# Redesigning a minibinder for a Duganella HPt domain

Target, an HPt domain-containing protein from Duganella (possibly just one domain of it): MSTAIYQAIDPAVLMRLAGDRSTFRVLAQTFMEHAPELFRQLVSALQRGDYAAIGRLSHSLKGMTTLVGADRLTAQLQALEVAARSQQPAETPELGRLFMQVLTEVTASVEDDSIAA

Starting binder, 79 residues: NRYKEGLKRFLDIFKSNVKDAKIIKAIKDLIEADDDTFKSALDTLIRELNKYKKENGDDDAIVDFLLAFLKNIRKKEDQ

Here is the predicted structure of the unmutated complex.
């Protein structure tokens, strides 16, 4: 089974939760429906230095990224959440690029029937 | 029931993240439900999750994922 197109996510993580392709598609689509808006809000909060919002939004988005096995993005969101609790900035220089890569790969996974439990 | 593995994974996630005793109990009850009680246990968990969202806000994505999972199961049970 080829995994060459999944560098930012691990679809096996979501598949073990879902148990079948139909449920996998529903959960991947749930990510696509919610994650972009949460990310836009997180970027806005980062630009404003709103640490309460940064902490809240990083936590929510981290929950989603964990489910799709996006380990690198999850680690950056964890760092943001921890720093926000202490009202400190954190360096996340590739956050936007990594989020877009995760979103692209989750989107591709919806149509990828080779992902099996 | 065939959904036990997924429900057990959600249970582990909820114990670590949400820590709501009513939700945890409702997940456990659904895991242990037999054919006669499965649909009722499923509807109960959906109601408790919707109540949780109303009382605690939409800050926890895990609730939305569990709801999506349960609604998909509910749809299959009606077929």
């Amino acid at each position: 089974m080829s995994t060459a197109i999944y560098q930012a996510i691990d679809p096996a993580v979501l598949m073990r939760l879902a148990g079948d392709r139909s449920t996998f598609r529903v959960l991947a689509q749930t990510f696509m429906e919610h994650a972009p808006e949460l990310f836009r809000q997180l970027v806005s909060a980062l630009q404003r230095g709103d640490y309460a919002a940064i902490g809240r939004l990083s936590h929510s988005l981290k929950g989603m990224t964990t489910l799709v096995g996006a380990d690198r993005l999850t680690a950056q969101l964890q760092a943001l959440e921890v720093a926000a609790r202490s009202q400190q900035p954190a360096e996340t220089p590739e956050l936007g690029r990594l989020f877009m890569q995760v979103l692209t790969e989750v989107t591709a996974s919806v149509e990828d029937d080779s992902i099996a439990a | 029931n065939r959904y036990k593995e997924g429900l057990k994974r959600f249970l582990d996630i909820f114990k670590s993240n949400v820590k709501d005793a009513k939700i945890i109990k409702a997940i456990k009850d659904l895991i242990e439900a037999d054919d006669d009680t499965f649909k009722s246990a499923l509807d109960t968990l959906i109601r408790e999750l919707n109540k949780y969202k109303k009382e605690n806000g939409d800050d926890d994505a895990i609730v939305d994922f569990l709801l999506a999972f349960l609604k998909n199961i509910r749809k299959k049970e009606d077929q």

The site is a largely helical surface with a hydrophobic patch formed by target Leu17, Leu27, Phe31, Met64 and Leu67. The binder meets it with helices 1 and 4. Binder Phe10, Ala61, Phe65 and Phe69 lie against the patch, while binder Asn72 hydrogen-bonds to target Thr23 and binder Lys76 forms a salt bridge with target Asp20.

All structures and outcomes here are a model's predictions, plausible but not measured. Each variant is made from, and compared with, the best design so far, called the parent.

## A61S and I62M

This variant ranks far worse. Binder residue 61 leaves target Met64 for Ser60, and Met62 only grazes target Leu67, as isoleucine did. The binder also shifts, losing the Asn72 bond to target Thr23 and the Lys76 salt bridge, so the cost may be spread across the interface.

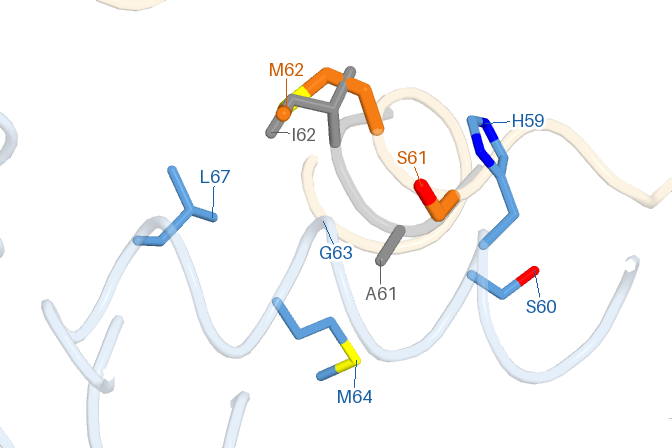
A61S and I62M beside target Ser60, Gly63, Met64 and Leu67, with old side chains gray, new ones orange and target residues blue. Here and below, any dashes link polar atoms that lie close in one sampled model; only those that persist from model to model count as bonds in the text.

## S16E and F65M

The pair ranks better and becomes the parent. Met65 keeps the phenylalanine's contacts with target Leu27, Thr30, Met64 and Leu67, giving up Phe31, while Glu16 just brushes target His59. Binder Phe10 now reaches target Leu67, and binder Asn17 meets target His59. Flexible methionine may let the helices settle more closely, though neither change is tested alone.

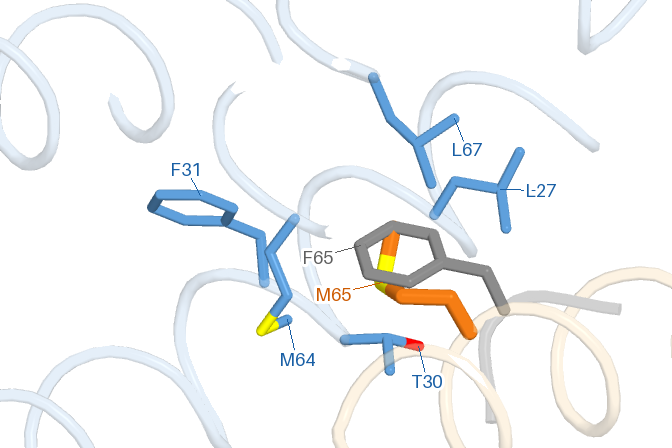
F65M among target Leu27, Thr30, Phe31, Met64 and Leu67.

## F69L and K76L

These changes rank far worse, and the model cannot place the binder reliably. In the parent, Phe69 rests on target Leu17, Thr23 and Leu27, and Lys76 bonds to target Asp20, Ser22 and Thr23. Leucine has less reach than the ring and none of lysine's polar chemistry, so both footholds probably suffer.

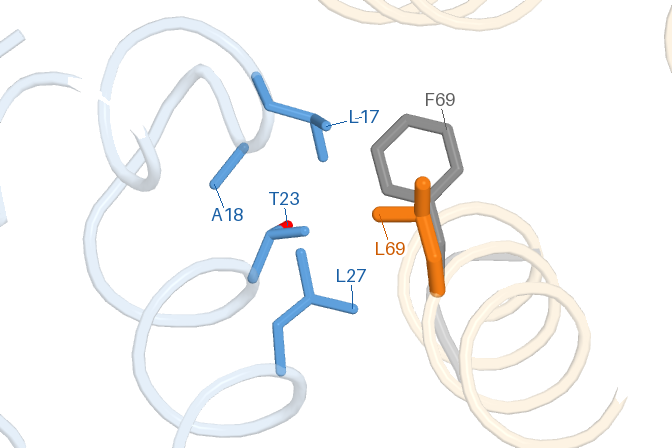
F69L, laid onto the parent's pose, near target Leu17, Thr23 and Leu27.

## E5Y and I13F

With these aromatics, the design ranks far worse. Tyr5 lies against target Arg16, which glutamate only skimmed, and Phe13 trades isoleucine's contact with target Leu67 for Gly63. Binder Asp59 loses its bonds to target Arg56 and Ser60. The added bulk may disturb the seating of helix 1 and the loop before helix 4.

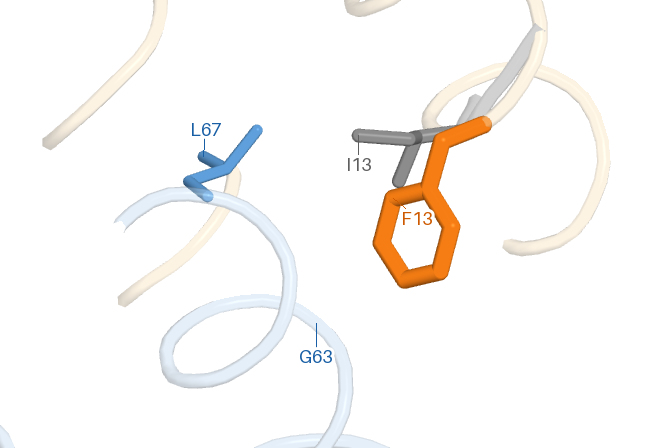
I13F beside target Gly63 and Leu67.

## A61K and N72Y

The variant ranks far worse and has no dependable bound position. Lysine replaces an alanine tucked against target Met64, and tyrosine replaces an asparagine that bonds to target Thr23 and touches Val26. Either larger side chain could be responsible.

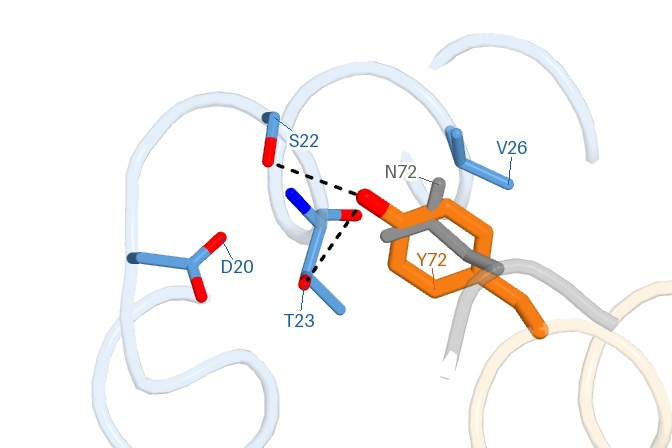
N72Y near target Asp20, Ser22, Thr23 and Val26.

## R9E and E16K

The ranking holds about level, and the parent stays. Glu9 removes the like-charge encounter between binder Arg9 and target Arg16 while still touching target Leu17. Lys16 loses glutamate's faint contact with target His59. The effects may both be small, or they may cancel.

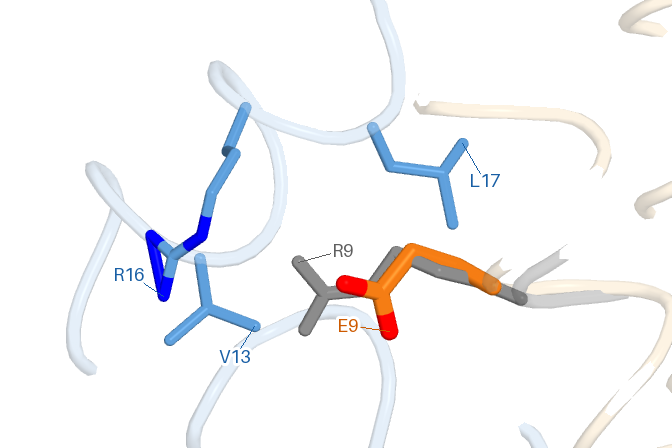
R9E near target Val13, Arg16 and Leu17.

## F10A and I13F

This combination ranks far worse, with no convincing placement of the binder. In the parent, Phe10 touches target Leu17 and Leu67, and Ile13 also meets Leu67. Alanine removes much of that hydrophobic surface, and a ring one turn along the helix apparently cannot substitute.

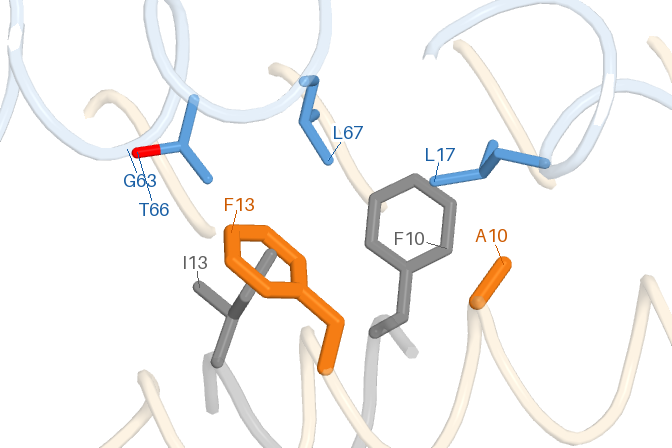
F10A and I13F, laid onto the parent's pose, near target Leu17, Gly63 and Leu67.

## E5N and G6H

Here the design ranks worse. Asn5 loses a marginal contact with target Arg16. Where glycine only skimmed target Leu17, His6 bonds to the target's Arg16 backbone and touches Gly19. Binder Arg9 and Phe69, however, come away from target Leu17, and binder Asn17 from His59, which may outweigh the gains.

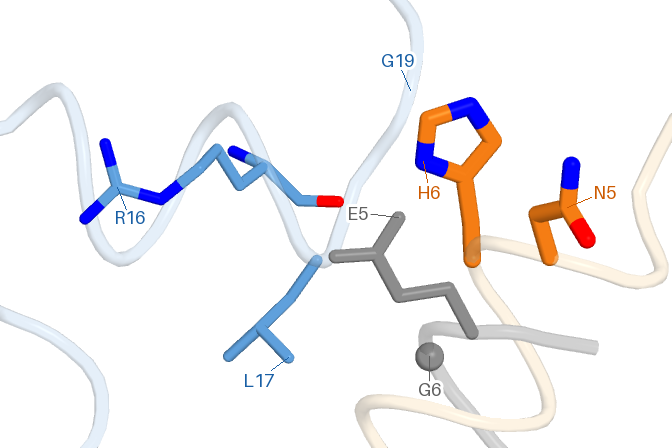
E5N and G6H near target Arg16, Leu17 and Gly19.

## A61Y and A68V

Enlarging both alanines ranks far worse. Tyr61 adds target His34 and Leu38 to its Met64 contact but loses the backbone bond to Ser60. Val68 spreads from target Thr30 onto Val26 and Leu27. Binder Asp64 no longer lies against target His34, suggesting that the extra bulk alters how helix 4 sits.

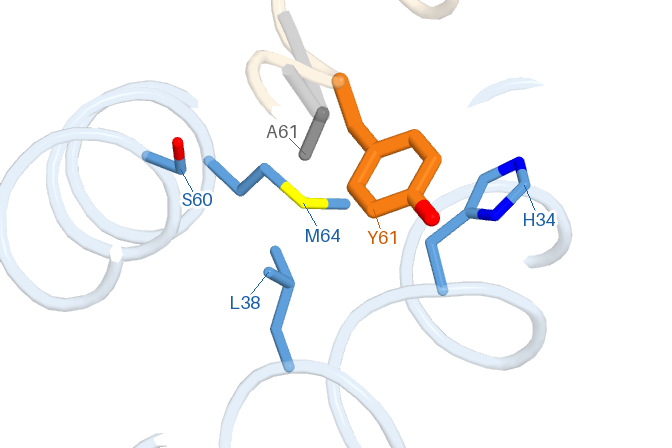
A61Y among target His34, Leu38, Ser60 and Met64.

## E16D and A68E

The result ranks worse. Asp16 brushes target His59 as glutamate did, and Glu68 keeps alanine's contact with target Thr30, but the salt bridge from binder Asp59 to target Arg56 disappears. An unpaired charge at the edge of the hydrophobic patch may also be costly to shield from water.

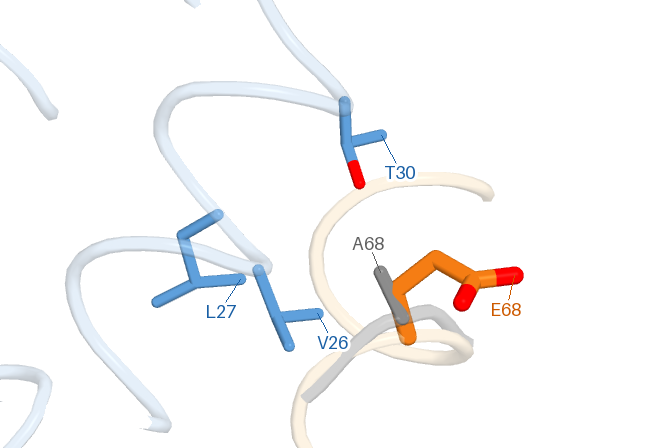
A68E beside target Val26, Leu27 and Thr30.

## N17F and K28D

Together these rank far worse. Phe17 extends asparagine's contact with target His59 onto Lys62 and Gly63, while position 28, in binder helix 2, stays clear of the target. Binder Arg9, Asp59 and Ile62 lose contacts with target Leu17, Arg56 and Leu67, respectively. The charge reversal at 28 might unsettle the binder itself, but the cause is unresolved.

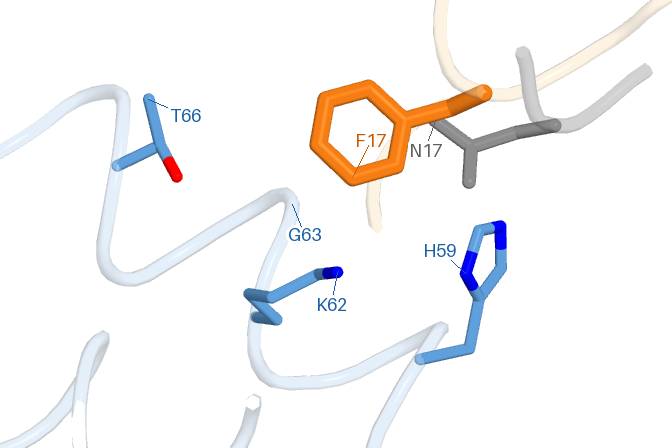
N17F against target His59, Lys62 and Gly63.

## E16F and F69L

This variant ranks far worse. Phe16 gives up the light touch on target His59 and finds no partner. Leu69 retains target Leu27 but loses Leu17 and Thr23, and binder Asp59 loses its bonds too. Both variants containing F69L fare badly, hinting that leucine cannot span this site.

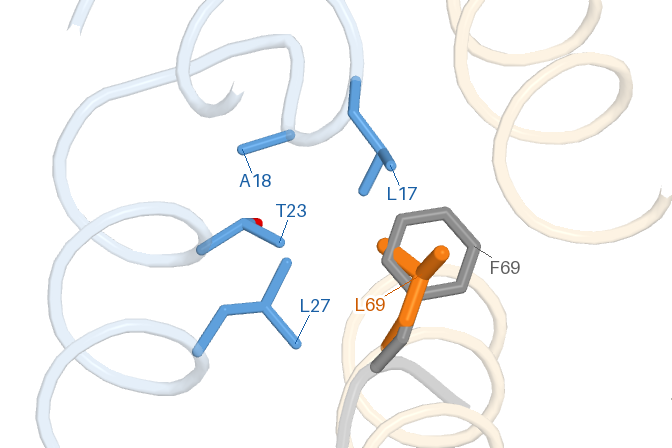
F69L near target Leu17, Thr23 and Leu27.

## E5K and F69H

The design ranks far better and takes over as parent. His69 preserves the ring contacts with target Thr23 and Leu27, and replaces packing on Leu17 with a hydrogen bond to its backbone. Lys5 loses glutamate's slight contact with target Arg16. Helix 1 adjusts, with Arg9 bonding to the target's Arg16 backbone and Ile13 moving from target Leu67 to Leu17. A polar ring plausibly suits this boundary between hydrophobic side chains and exposed backbone, although E5K may contribute.

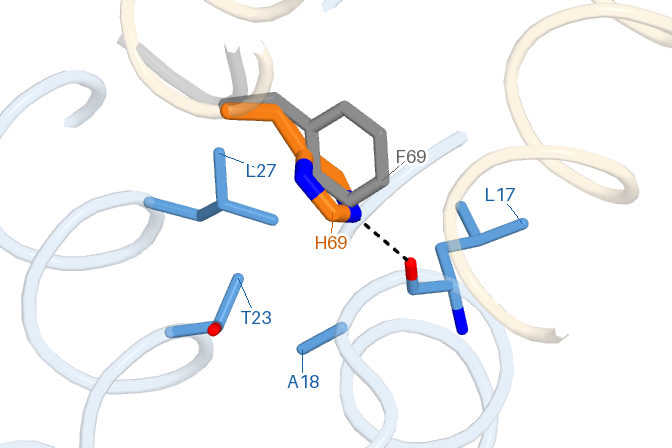
F69H beside target Leu17, Ala18, Thr23 and Leu27.

## D64M and H69Y

These changes rank worse. Binder Met64 still touches target His34 but cannot make aspartate's hydrogen bond to it. Tyr69 lies against target Leu17, Thr23 and Leu27 without histidine's backbone bond. In both places, packing alone seems a poor exchange for a well-placed polar group.

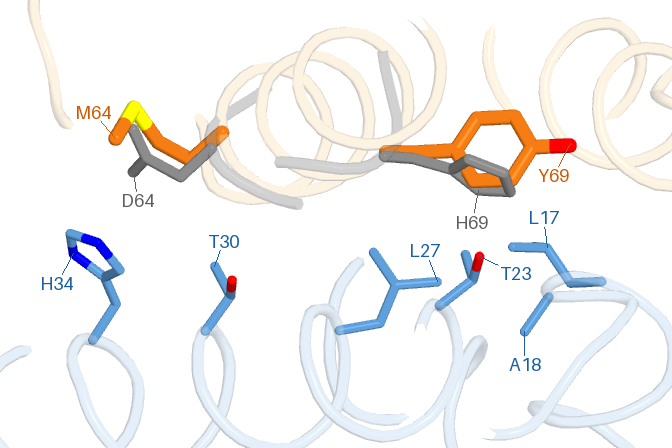
D64M and H69Y near target Leu17, Thr23, Leu27 and His34.

## A61K and I62Q

The variant ranks about even with the parent and is not kept. Lys61 retains alanine's contacts with target Ser60 and Met64 and reaches His34 and Leu38. Gln62 exchanges isoleucine's contact with target Leu67 for a bond to the Gly63 backbone. Position 61 can therefore accept a long, flexible side chain in this setting, which casts suspicion on N72Y in the earlier pairing.

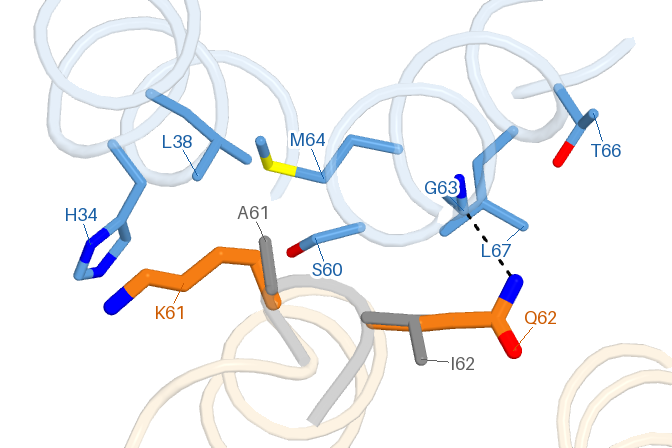
A61K and I62Q near target His34, Leu38, Gly63, Met64 and Leu67.

## D64M and K76S

This pair ranks far worse. Binder Met64 again forfeits the hydrogen bond to target His34. Ser76, short and uncharged, loses lysine's salt bridge to target Asp20 and its bond to Ser22. Helix 4 thus gives up a polar anchor toward each end, a likely reason for the drop.

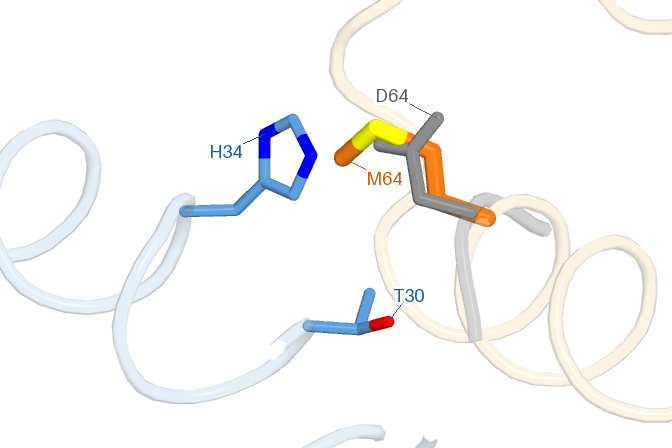
D64M beside target Thr30 and His34.

## R9E and N17Y

The variant ranks better and becomes the parent. Glu9 swaps arginine's bond to the backbone of target Arg16 for a salt bridge with its side chain. Tyr17 covers target His59, Lys62 and Gly63, where asparagine no longer had a lasting contact. Binder Phe14 gains target Gly63, and Ala61 moves from target Met64 to His34 and Leu38. Charge pairing and broader packing may both help. Yet R9E earlier brought no gain alongside E16K, and Phe17 made similar contacts in a far poorer variant, so context appears to matter.

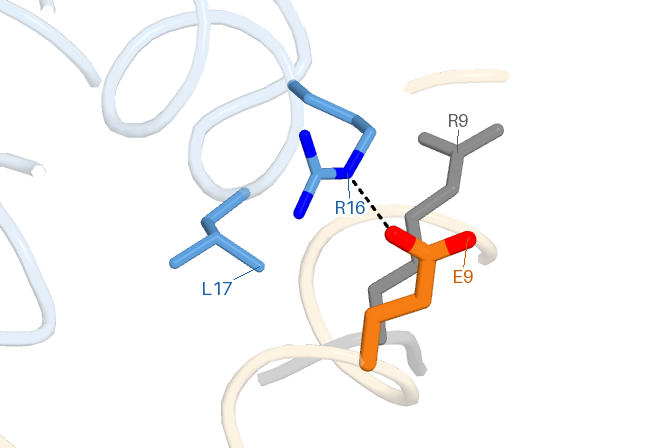
R9E beside target Arg16 and Leu17.

## D58T and M65L

The ranking is essentially unchanged, so the parent remains. Loop position 58 does not engage the target as either residue. Leu65 keeps target Thr30 and Leu67 and gains target Met64, while losing Leu27 and Phe31. The patch seems to accept hydrophobic side chains of different shapes.

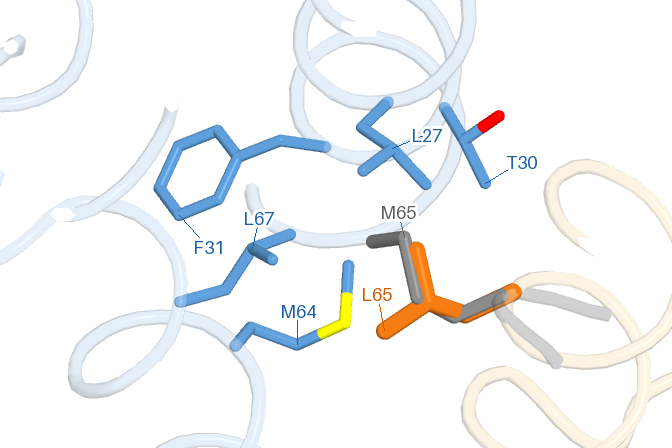
M65L among target Leu27, Thr30, Phe31, Met64 and Leu67.

## L7Y and M65R

This design ranks far worse, and no credible complex emerges. Leu7 had only grazed target Leu17, whereas Met65 sat against target Leu27, Thr30, Phe31 and Leu67. Burying arginine's charge there is the likelier problem, though tyrosine could also disturb helix 1.

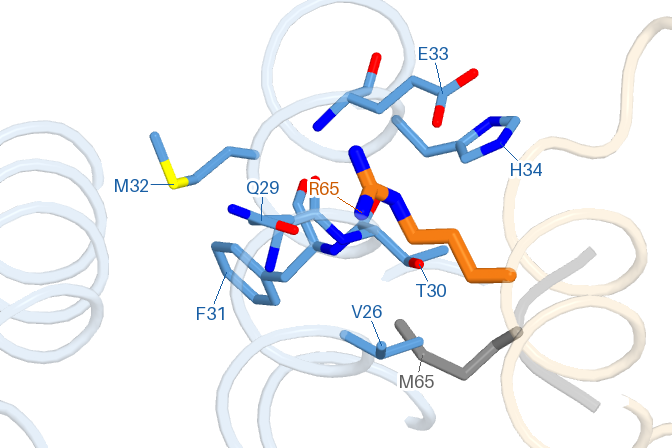
L7Y's companion change M65R, laid onto the parent's pose, near target Val26, Thr30, Phe31 and His34.

## The resulting design

The best design carries E5K, R9E, S16E, N17Y, F65M and F69H. It ranks far better than the start, and its interface is predicted with confidence.

Final sequence: NRYKKGLKEFLDIFKEYVKDAKIIKAIKDLIEADDDTFKSALDTLIRELNKYKKENGDDDAIVDMLLAHLKNIRKKEDQ

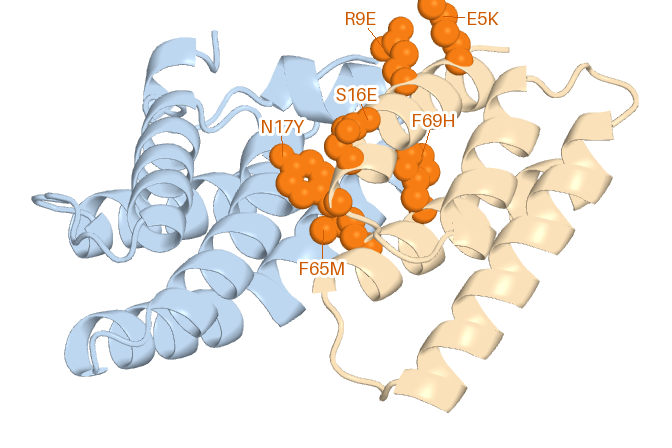
The final complex, with the target pale blue, the binder pale orange and the changed side chains as orange spheres.

## What this target wants

Because the changes came in pairs, preferences at single positions remain inferences. The predictions favor a hydrophobic center, with methionine or leucine at binder position 65 and with Phe10, Ile13 and Phe14 covering target Leu17 and Leu67. At binder position 69 they favor histidine against target Thr23 and Leu27, although its backbone hydrogen bond is not evident in the final model.

Around this center, they favor matched polar partners: binder Asp64 for target His34, Asn72 for target Thr23, Lys76 for target Asp20 and Ser22, and Glu9 for target Arg16. Binder Tyr17 extends the interface over target His59, Lys62 and Gly63. Alanine suits binder position 68 and also 61, where lysine can be tolerated.

The predictions argue against charge at binder position 65 or 68, leucine at 69, phenylalanine at 13, shrinking Phe10 and removing the polar anchors of helix 4. Extra contact from a larger side chain is not enough by itself, and often comes with losses elsewhere.